A 66-residue minibinder against an IS3 family transposase

The starting design was a 66-residue minibinder that lay against an IS3 family transposase from Bacilli, its first helix making most of the contacts and its second helix helping. Structures and binding effects alike were predicted by computation, and none was measured.

Target sequence: MCQKNCCHSIISKENLLNQDFSTETICEKWAADITYIPTKKNGWCYLSSIMDLHTKRIISYTFSKRMTVDCVIQTLNKAKIHYHIPEGMILHTDLGSQYTAREVEQWLKTNKIRHSYSRKGTPYDNAGIESFHASLKKEEVYTTSYSDFEEANRALFSYIEGFYNRNRIHSSIHYLTPQEFEELAKEKMA

Starting binder: GEEDMKRRRFDKMLREFVEHVRHAKKRGMDLEYYYREFERMLRENGLDSYLPEAREKFKELLKELQ

In silico complex, binder last:
Amino acid sequence: MCQKNCCHSIISKENLLNQDFSTETICEKWAADITYIPTKKNGWCYLSSIMDLHTKRIISYTFSKRMTVDCVIQTLNKAKIHYHIPEGMILHTDLGSQYTAREVEQWLKTNKIRHSYSRKGTPYDNAGIESFHASLKKEEVYTTSYSDFEEANRALFSYIEGFYNRNRIHSSIHYLTPQEFEELAKEKMA
Amino acid sequence: GEEDMKRRRFDKMLREFVEHVRHAKKRGMDLEYYYREFERMLRENGLDSYLPEAREKFKELLKELQ
């Protein structure tokens, strides 16, 4: 029999962003999403990413042959290694089965993160990370034909860390790269 | 509700699949293979009820790309 607290938690999935993307610094609001990358040998492979909505930086990602809950947990763990997560930080996702899994909900609860979900009538709440996926597709994925998982994996590392985070300028962060804006935000906090 | 969220996930996955097929056609890739793998992804995401719609869209896309 499902415990009362468990059932109430699962049923009460809310959109905490509600089109409010404003932030004063890093680690206030994160977004997570999964997109799909084709390869000739391994079929569709999965890119799980987390973006900090203040900097637009992809702070963590996992590339995998399988879309599993563990893939999401790995991506969250990688982010936690490099960032202090303040109590009450918001993580925004869609209602994909990987994001609503008990293991993910427990991980978020343990870290005192509020889980926000995309709902009907709230377009654009996940727009930042969807824009990243669109850029990745147009600038990297669509310009090549990956033979297998390993080739795609190396290309994604190069694009995300080599180009997107460190060299791609965004008007919404004053024409800085995500890396530059993160550095400024950290200096301001010090 | 839940059906609205499943619909939005399916629509997103279908849009991404259609875009890849257009690029794969231009590059001479095995479109049937990518479609079979797309059906596998739908099943893994609990979207089996959308398979008939996906098949119809794929047929339409192939005719468009002739």

Along the binder's first helix, Asp4 and Lys12 formed salt bridges with target Lys120 and Asp33, while Met5, Met13 and Phe17 rested on target Leu95, Tyr36 and Trp44, respectively. Binder Glu16 reached target Thr35, Tyr36 and Lys137, and binder His20 sat among target Pro38, Trp44, Lys137 and Tyr142. In the connecting loop, Met29 lay against target Ser145. From the second helix, Tyr34, Glu37 and Met41 covered the surface around target Trp44.

Round 1 introduced Met5Leu and Arg40Val, and predicted binding declined. Binder Met5 had rested on target Leu95, while binder Arg40 only grazed target Trp44. The variant could not be placed reliably, so the contacts did not show which change cost more. The starting design remained the incumbent.

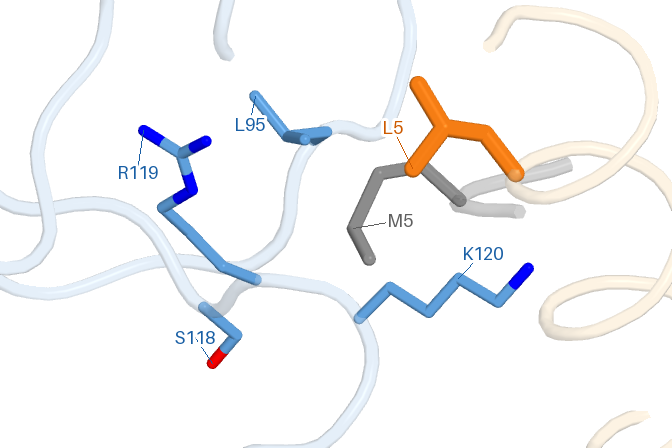
Met5Leu near target Leu95 and Lys120, with the old side chain gray, the new one orange and target residues blue. Throughout, dashed lines are the polar contacts of just the one model drawn; a bond that most other predictions lack is treated as absent in the text.

Round 2 paired Met29Ser with Glu44Met, and the prediction was for much weaker binding than the incumbent's. Binder Met29 had leaned on target Ser145, and binder Glu44 had brushed target Tyr46. No dependable arrangement emerged for the variant, and those modest contacts hardly explained so large a loss. Neither change was kept.

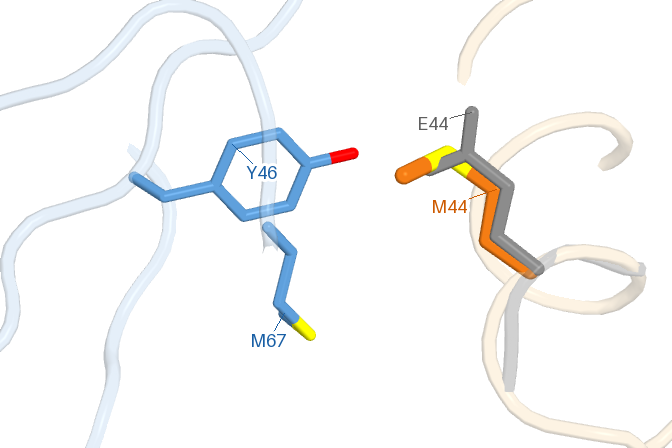
Glu44Met beside target Tyr46 and Met67, with the variant laid onto the earlier design's pose.

In round 3, the Arg8His variant was predicted to bind more tightly than the incumbent. The binder's arginine had found no steady partner, whereas the histidine settled against target Asp94. In this background, a compact ring may have been easier to seat than a long, flexible chain. Arg8His was carried forward.

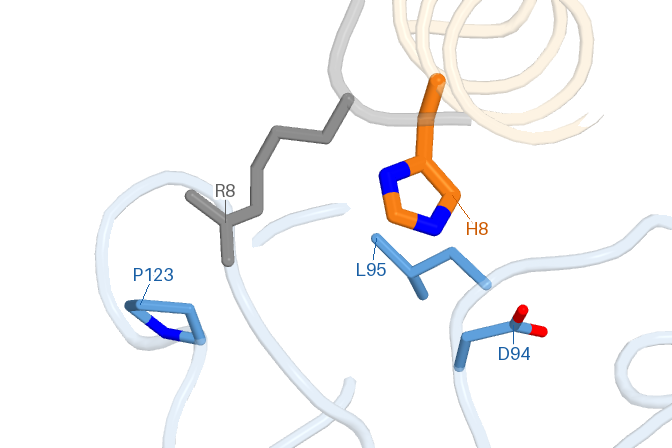
Arg8His with target Asp94, Leu95 and Pro123.

Following Gly1Ile and Glu16Leu in round 4, the modelled complex was far less stable. Binder Gly1 had made no lasting contact, but binder Glu16 had hydrogen-bonded to target Thr35 and the Tyr36 backbone and formed a salt bridge with target Lys137. A leucine side chain can do none of that, making it the likelier culprit, although the variant gave no trustworthy pose to inspect. The incumbent stayed.

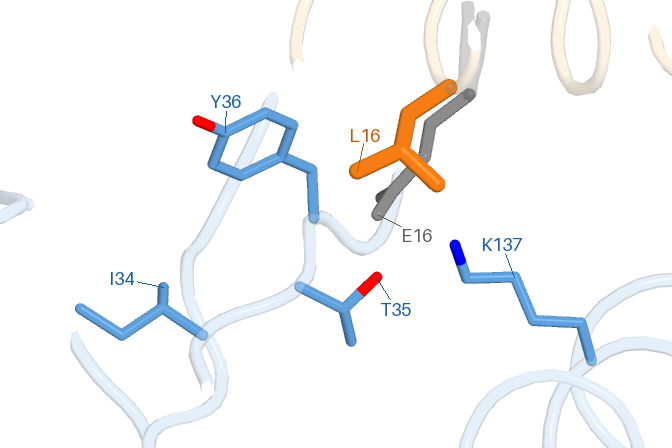
Glu16Leu among target Thr35, Tyr36 and Lys137.

Round 5 tested Glu16Phe with Glu37Arg, and the computed verdict was strongly detrimental. The binder again lost the carboxylate at position 16, and it also reversed the charge of a residue lying against target Gly43. The variant's placement was uncertain, the effects could not be separated, and both changes were dropped.

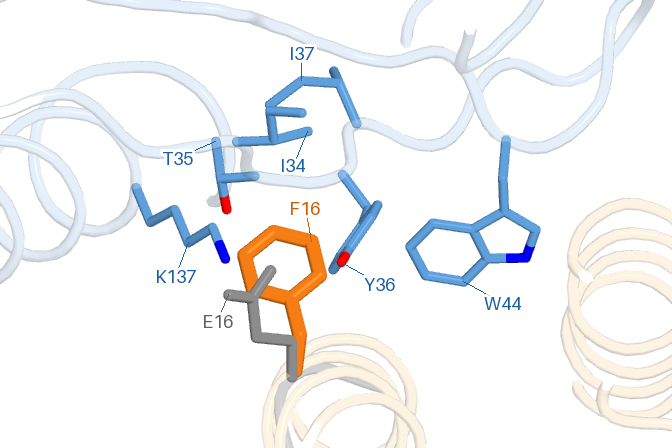
Glu16Phe near target Thr35, Tyr36 and Lys137, with the variant overlaid on the earlier pose.

Introducing Met29His and Glu44Ile in round 6 brought a steep decline in predicted binding. As in round 2, the binder residues next to target Ser145 and Tyr46 were replaced together, and no convincing complex resulted. Both rejected variants put a hydrophobic side chain in place of binder Glu44, a possible common cause, but neither isolated it.

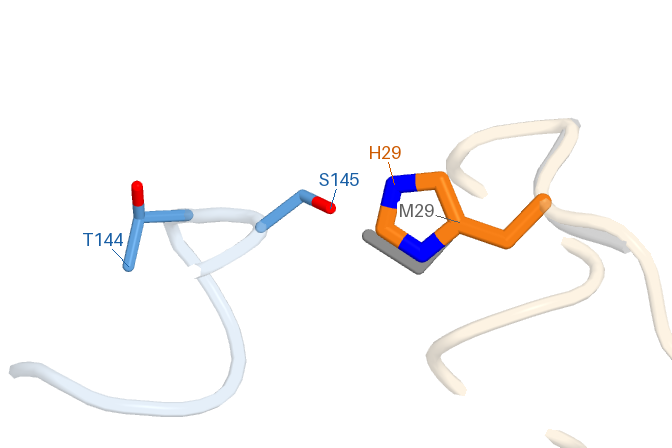
Met29His beside target Thr144 and Ser145, with the variant superimposed on the earlier pose.

For Arg9Leu, in round 7, predicted binding was about unchanged from the incumbent's. The binder gave up a hydrogen bond to target Ser97 for a glancing contact with target Tyr36, which suggested that the bond was worth little or was roughly compensated. The incumbent kept its place.

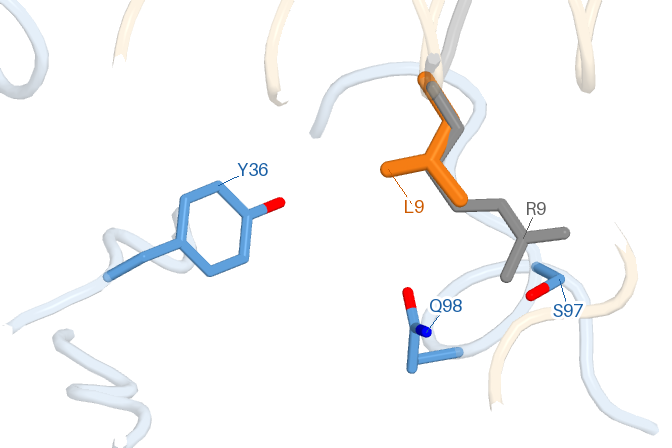
Arg9Leu with target Tyr36, Ser97 and Gln98.

The round 8 variant, carrying Lys12Arg and Phe17Val, was expected to bind about as tightly as the incumbent. Like the lysine, binder Arg12 formed salt bridges with target Asp33 and Asp94 and hydrogen-bonded to the target's Ile34 backbone. Binder Val17 still met target Trp44. Elsewhere, binder Tyr34 gained packing against that tryptophan, and binder Tyr33 gained a hydrogen bond to the target's Thr39 backbone. Each change seemed to preserve the chemistry its site needed, but neither was adopted.

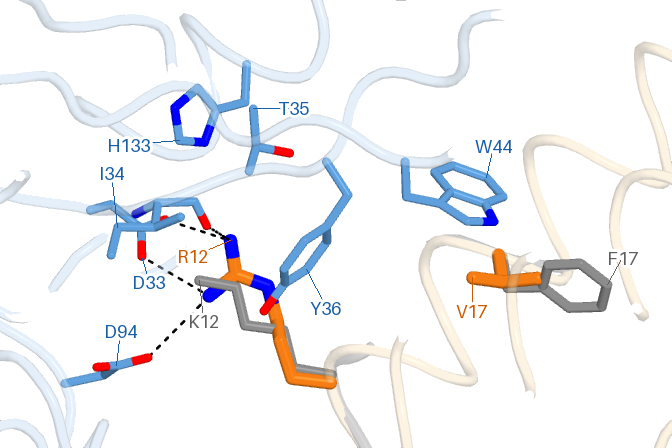
Lys12Arg and Phe17Val with target Asp33, Ile34, Trp44 and Asp94.

After Glu16Trp and Arg27Tyr in round 9, the complex was computed to be much less stable. Binder Arg27 had only skimmed target Tyr142, Thr143 and Thr144, so suspicion fell on the bulky indole replacing the well-connected binder Glu16. That remained an inference, since the variant had no well-defined placement, and the incumbent stood.

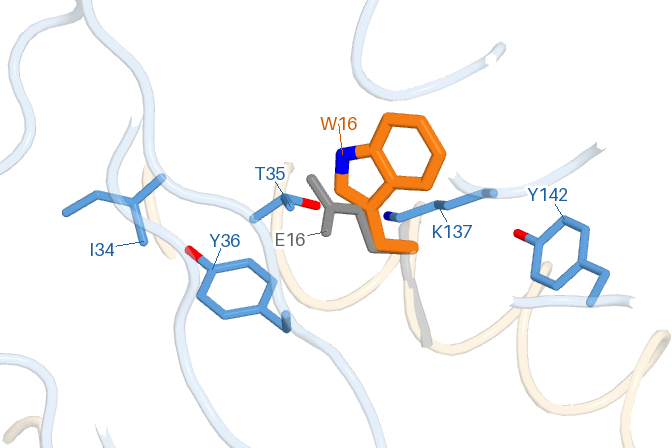
Glu16Trp near target Thr35, Tyr36, Lys137 and Tyr142, with the variant laid onto the earlier pose.

Round 10 combined Glu16Asp and Phe17Tyr, and the prediction was unfavorable. Binder Tyr17 lay on target Trp44 as the phenylalanine had. Binder Asp16 still touched target Tyr36 but lost the glutamate's hydrogen bonds and salt bridge, and binder Arg9 lost its bond to target Ser97. Aspartate is one methylene shorter than glutamate, so the charge was apparently not enough without the reach. The pair was set aside.

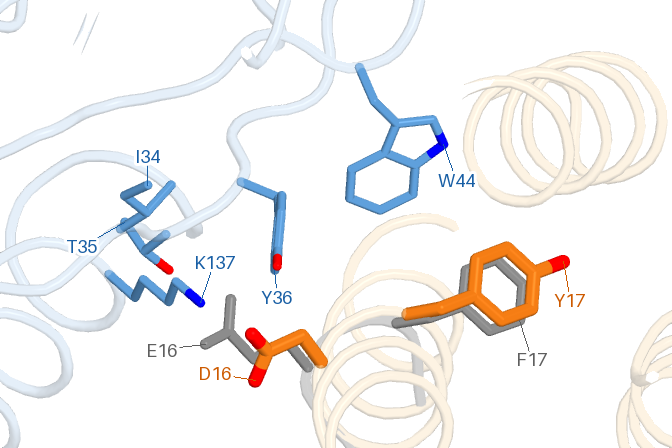
Glu16Asp and Phe17Tyr with target Thr35, Tyr36, Trp44 and Lys137.

Round 11 brought in Asp4Glu and Met29Asp, and predicted binding improved greatly. Binder Asp4 had no steady contact in the incumbent, and Glu4 only just reached target Lys120. In the loop, binder Asp29 hydrogen-bonded to target Ser145, where methionine had merely rested. Binder Arg27 also gained a hydrogen bond to that serine and settled against target Thr144, although binder Arg9 let go of target Ser97. A better polar match to this hydroxyl-bearing target loop was a plausible explanation, but neither change was tested alone. Both entered the incumbent.

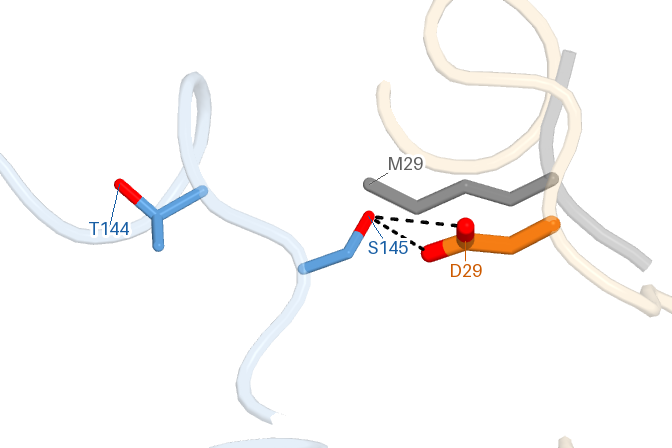
Met29Asp beside target Thr144 and Ser145.

With Glu16Leu and His20Ile in round 12, modelled binding was far weaker than the incumbent's. Binder His20 had hydrogen-bonded to the target's Tyr36 backbone while nestling among target Pro38, Trp44, Lys137 and Tyr142. Aliphatic residues at binder positions 16 and 20 removed neighboring polar attachments to the same target strand, which may be why no reliable pose was found. Both were discarded.

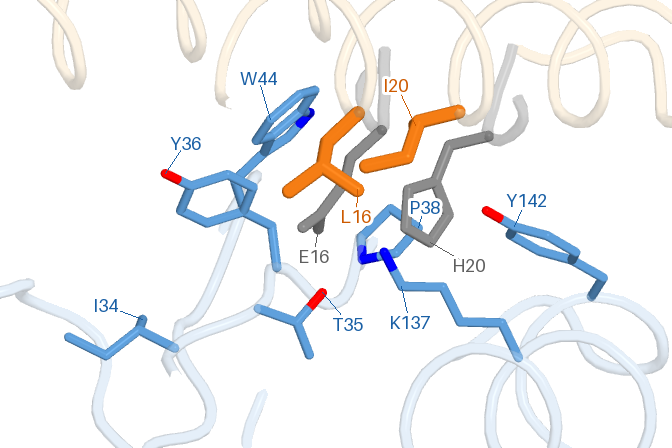
His20Ile and Glu16Leu among target Tyr36, Pro38, Trp44, Lys137 and Tyr142.

In round 13, the variant with His8Phe and Glu16Leu was predicted to bind far less tightly than the incumbent. Binder Phe8 made fuller contact with target Asp94 and Leu95 than the histidine, which by then only grazed them. Binder Leu16 stayed against target Tyr36 but had none of the glutamate's polar bonds. The added packing apparently could not make up for them, and the incumbent held.

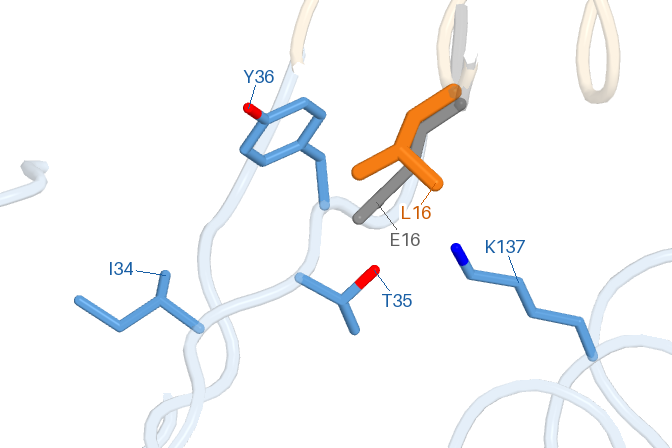
Glu16Leu with target Ile34, Thr35, Tyr36 and Lys137.

Following Glu16Phe and Glu19Ala in round 14, the predicted complex was much less stable. Binder position 19 was at the fringe of target Tyr142 both before and after. Binder Phe16 kept only the packing against target Tyr36, again pointing to the missing hydrogen bonds and salt bridge as the likely cost. Nothing was carried forward.

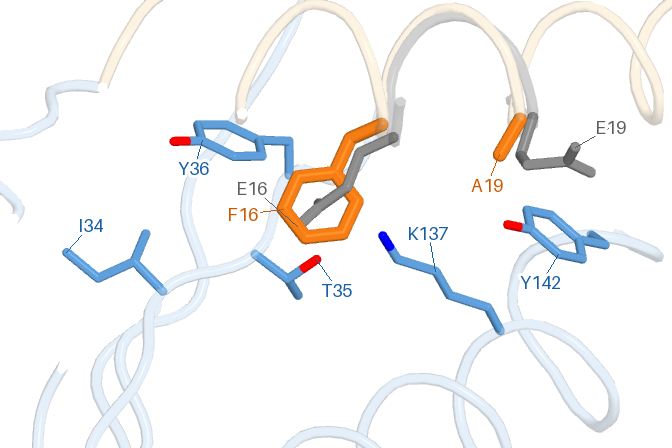
Glu16Phe and Glu19Ala with target Thr35, Tyr36, Lys137 and Tyr142.

Round 15 tested His8Arg with Arg9Leu, and the computed verdict was beneficial. Where the histidine had made only light contact, binder Arg8 formed a salt bridge with target Asp94, lay along target Leu95 and hydrogen-bonded to the target's Ser118 backbone. Binder position 9 exchanged packing against target Gly96 for slight contact with target Tyr36 and Met67. Arg8 had lacked a steady partner in the starting design, and Arg9Leu alone had been neutral, so the gain seemed to depend on context. Perhaps removing the adjacent positive charge let Arg8 settle, though the round 11 changes were also present. This variant became the incumbent.

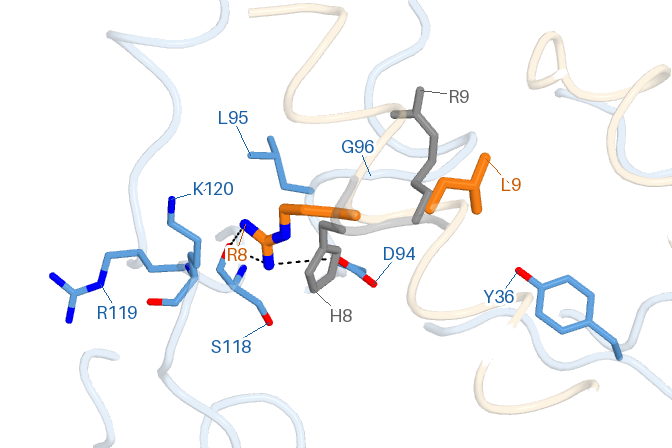
His8Arg and Arg9Leu with target Tyr36, Asp94, Leu95, Gly96 and Ser118.

The round 15 design was the best overall, with a confidently modelled interface and far better predicted binding than the start. It differed from the start by Asp4Glu, Arg9Leu and Met29Asp, position 8 having returned to arginine.

Final binder: GEEEMKRRLFDKMLREFVEHVRHAKKRGDDLEYYYREFERMLRENGLDSYLPEAREKFKELLKELQ

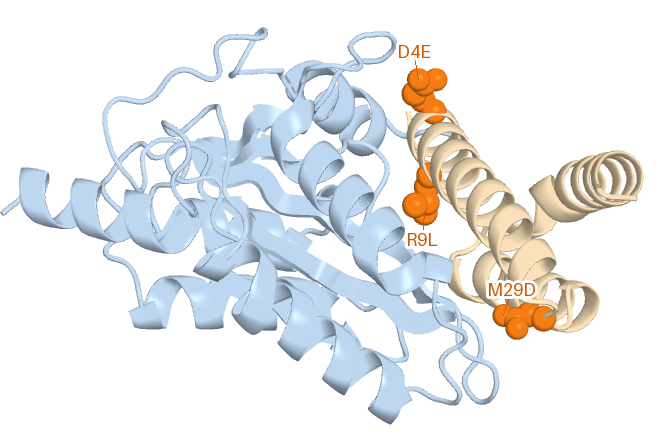
The whole final complex, with the target pale blue, the binder pale orange and the side chains that differ from the start as orange spheres.

The predictions favored a binder with a polar center: glutamate at position 16, long enough to link target Thr35, the Tyr36 backbone and Lys137, with histidine nearby at position 20. Every variant that put a shorter, aliphatic or aromatic residue at 16 fared worse, though each carried a second change. The acidic patch of target Asp33 and Asp94 suited positive side chains, either lysine or arginine at binder position 12 and, alongside Leu9, arginine at 8. Near target Thr144 and Ser145, the favored arrangement had binder Asp29 and Arg27 as hydrogen-bonding partners.

Around these, the best design kept hydrophobic cover: binder Met5 on target Leu95, binder Met13 and Met41 on target Tyr36, and binder Phe17 on target Trp44, where valine was tolerated in company with Arg12. Binder Tyr33 and Tyr34 engaged the target stretch from Pro38 to Trp44. Above all, the predictions argued against trading the central polar bonds for hydrophobic bulk and, less certainly, against replacing binder Glu44 with a hydrophobic residue.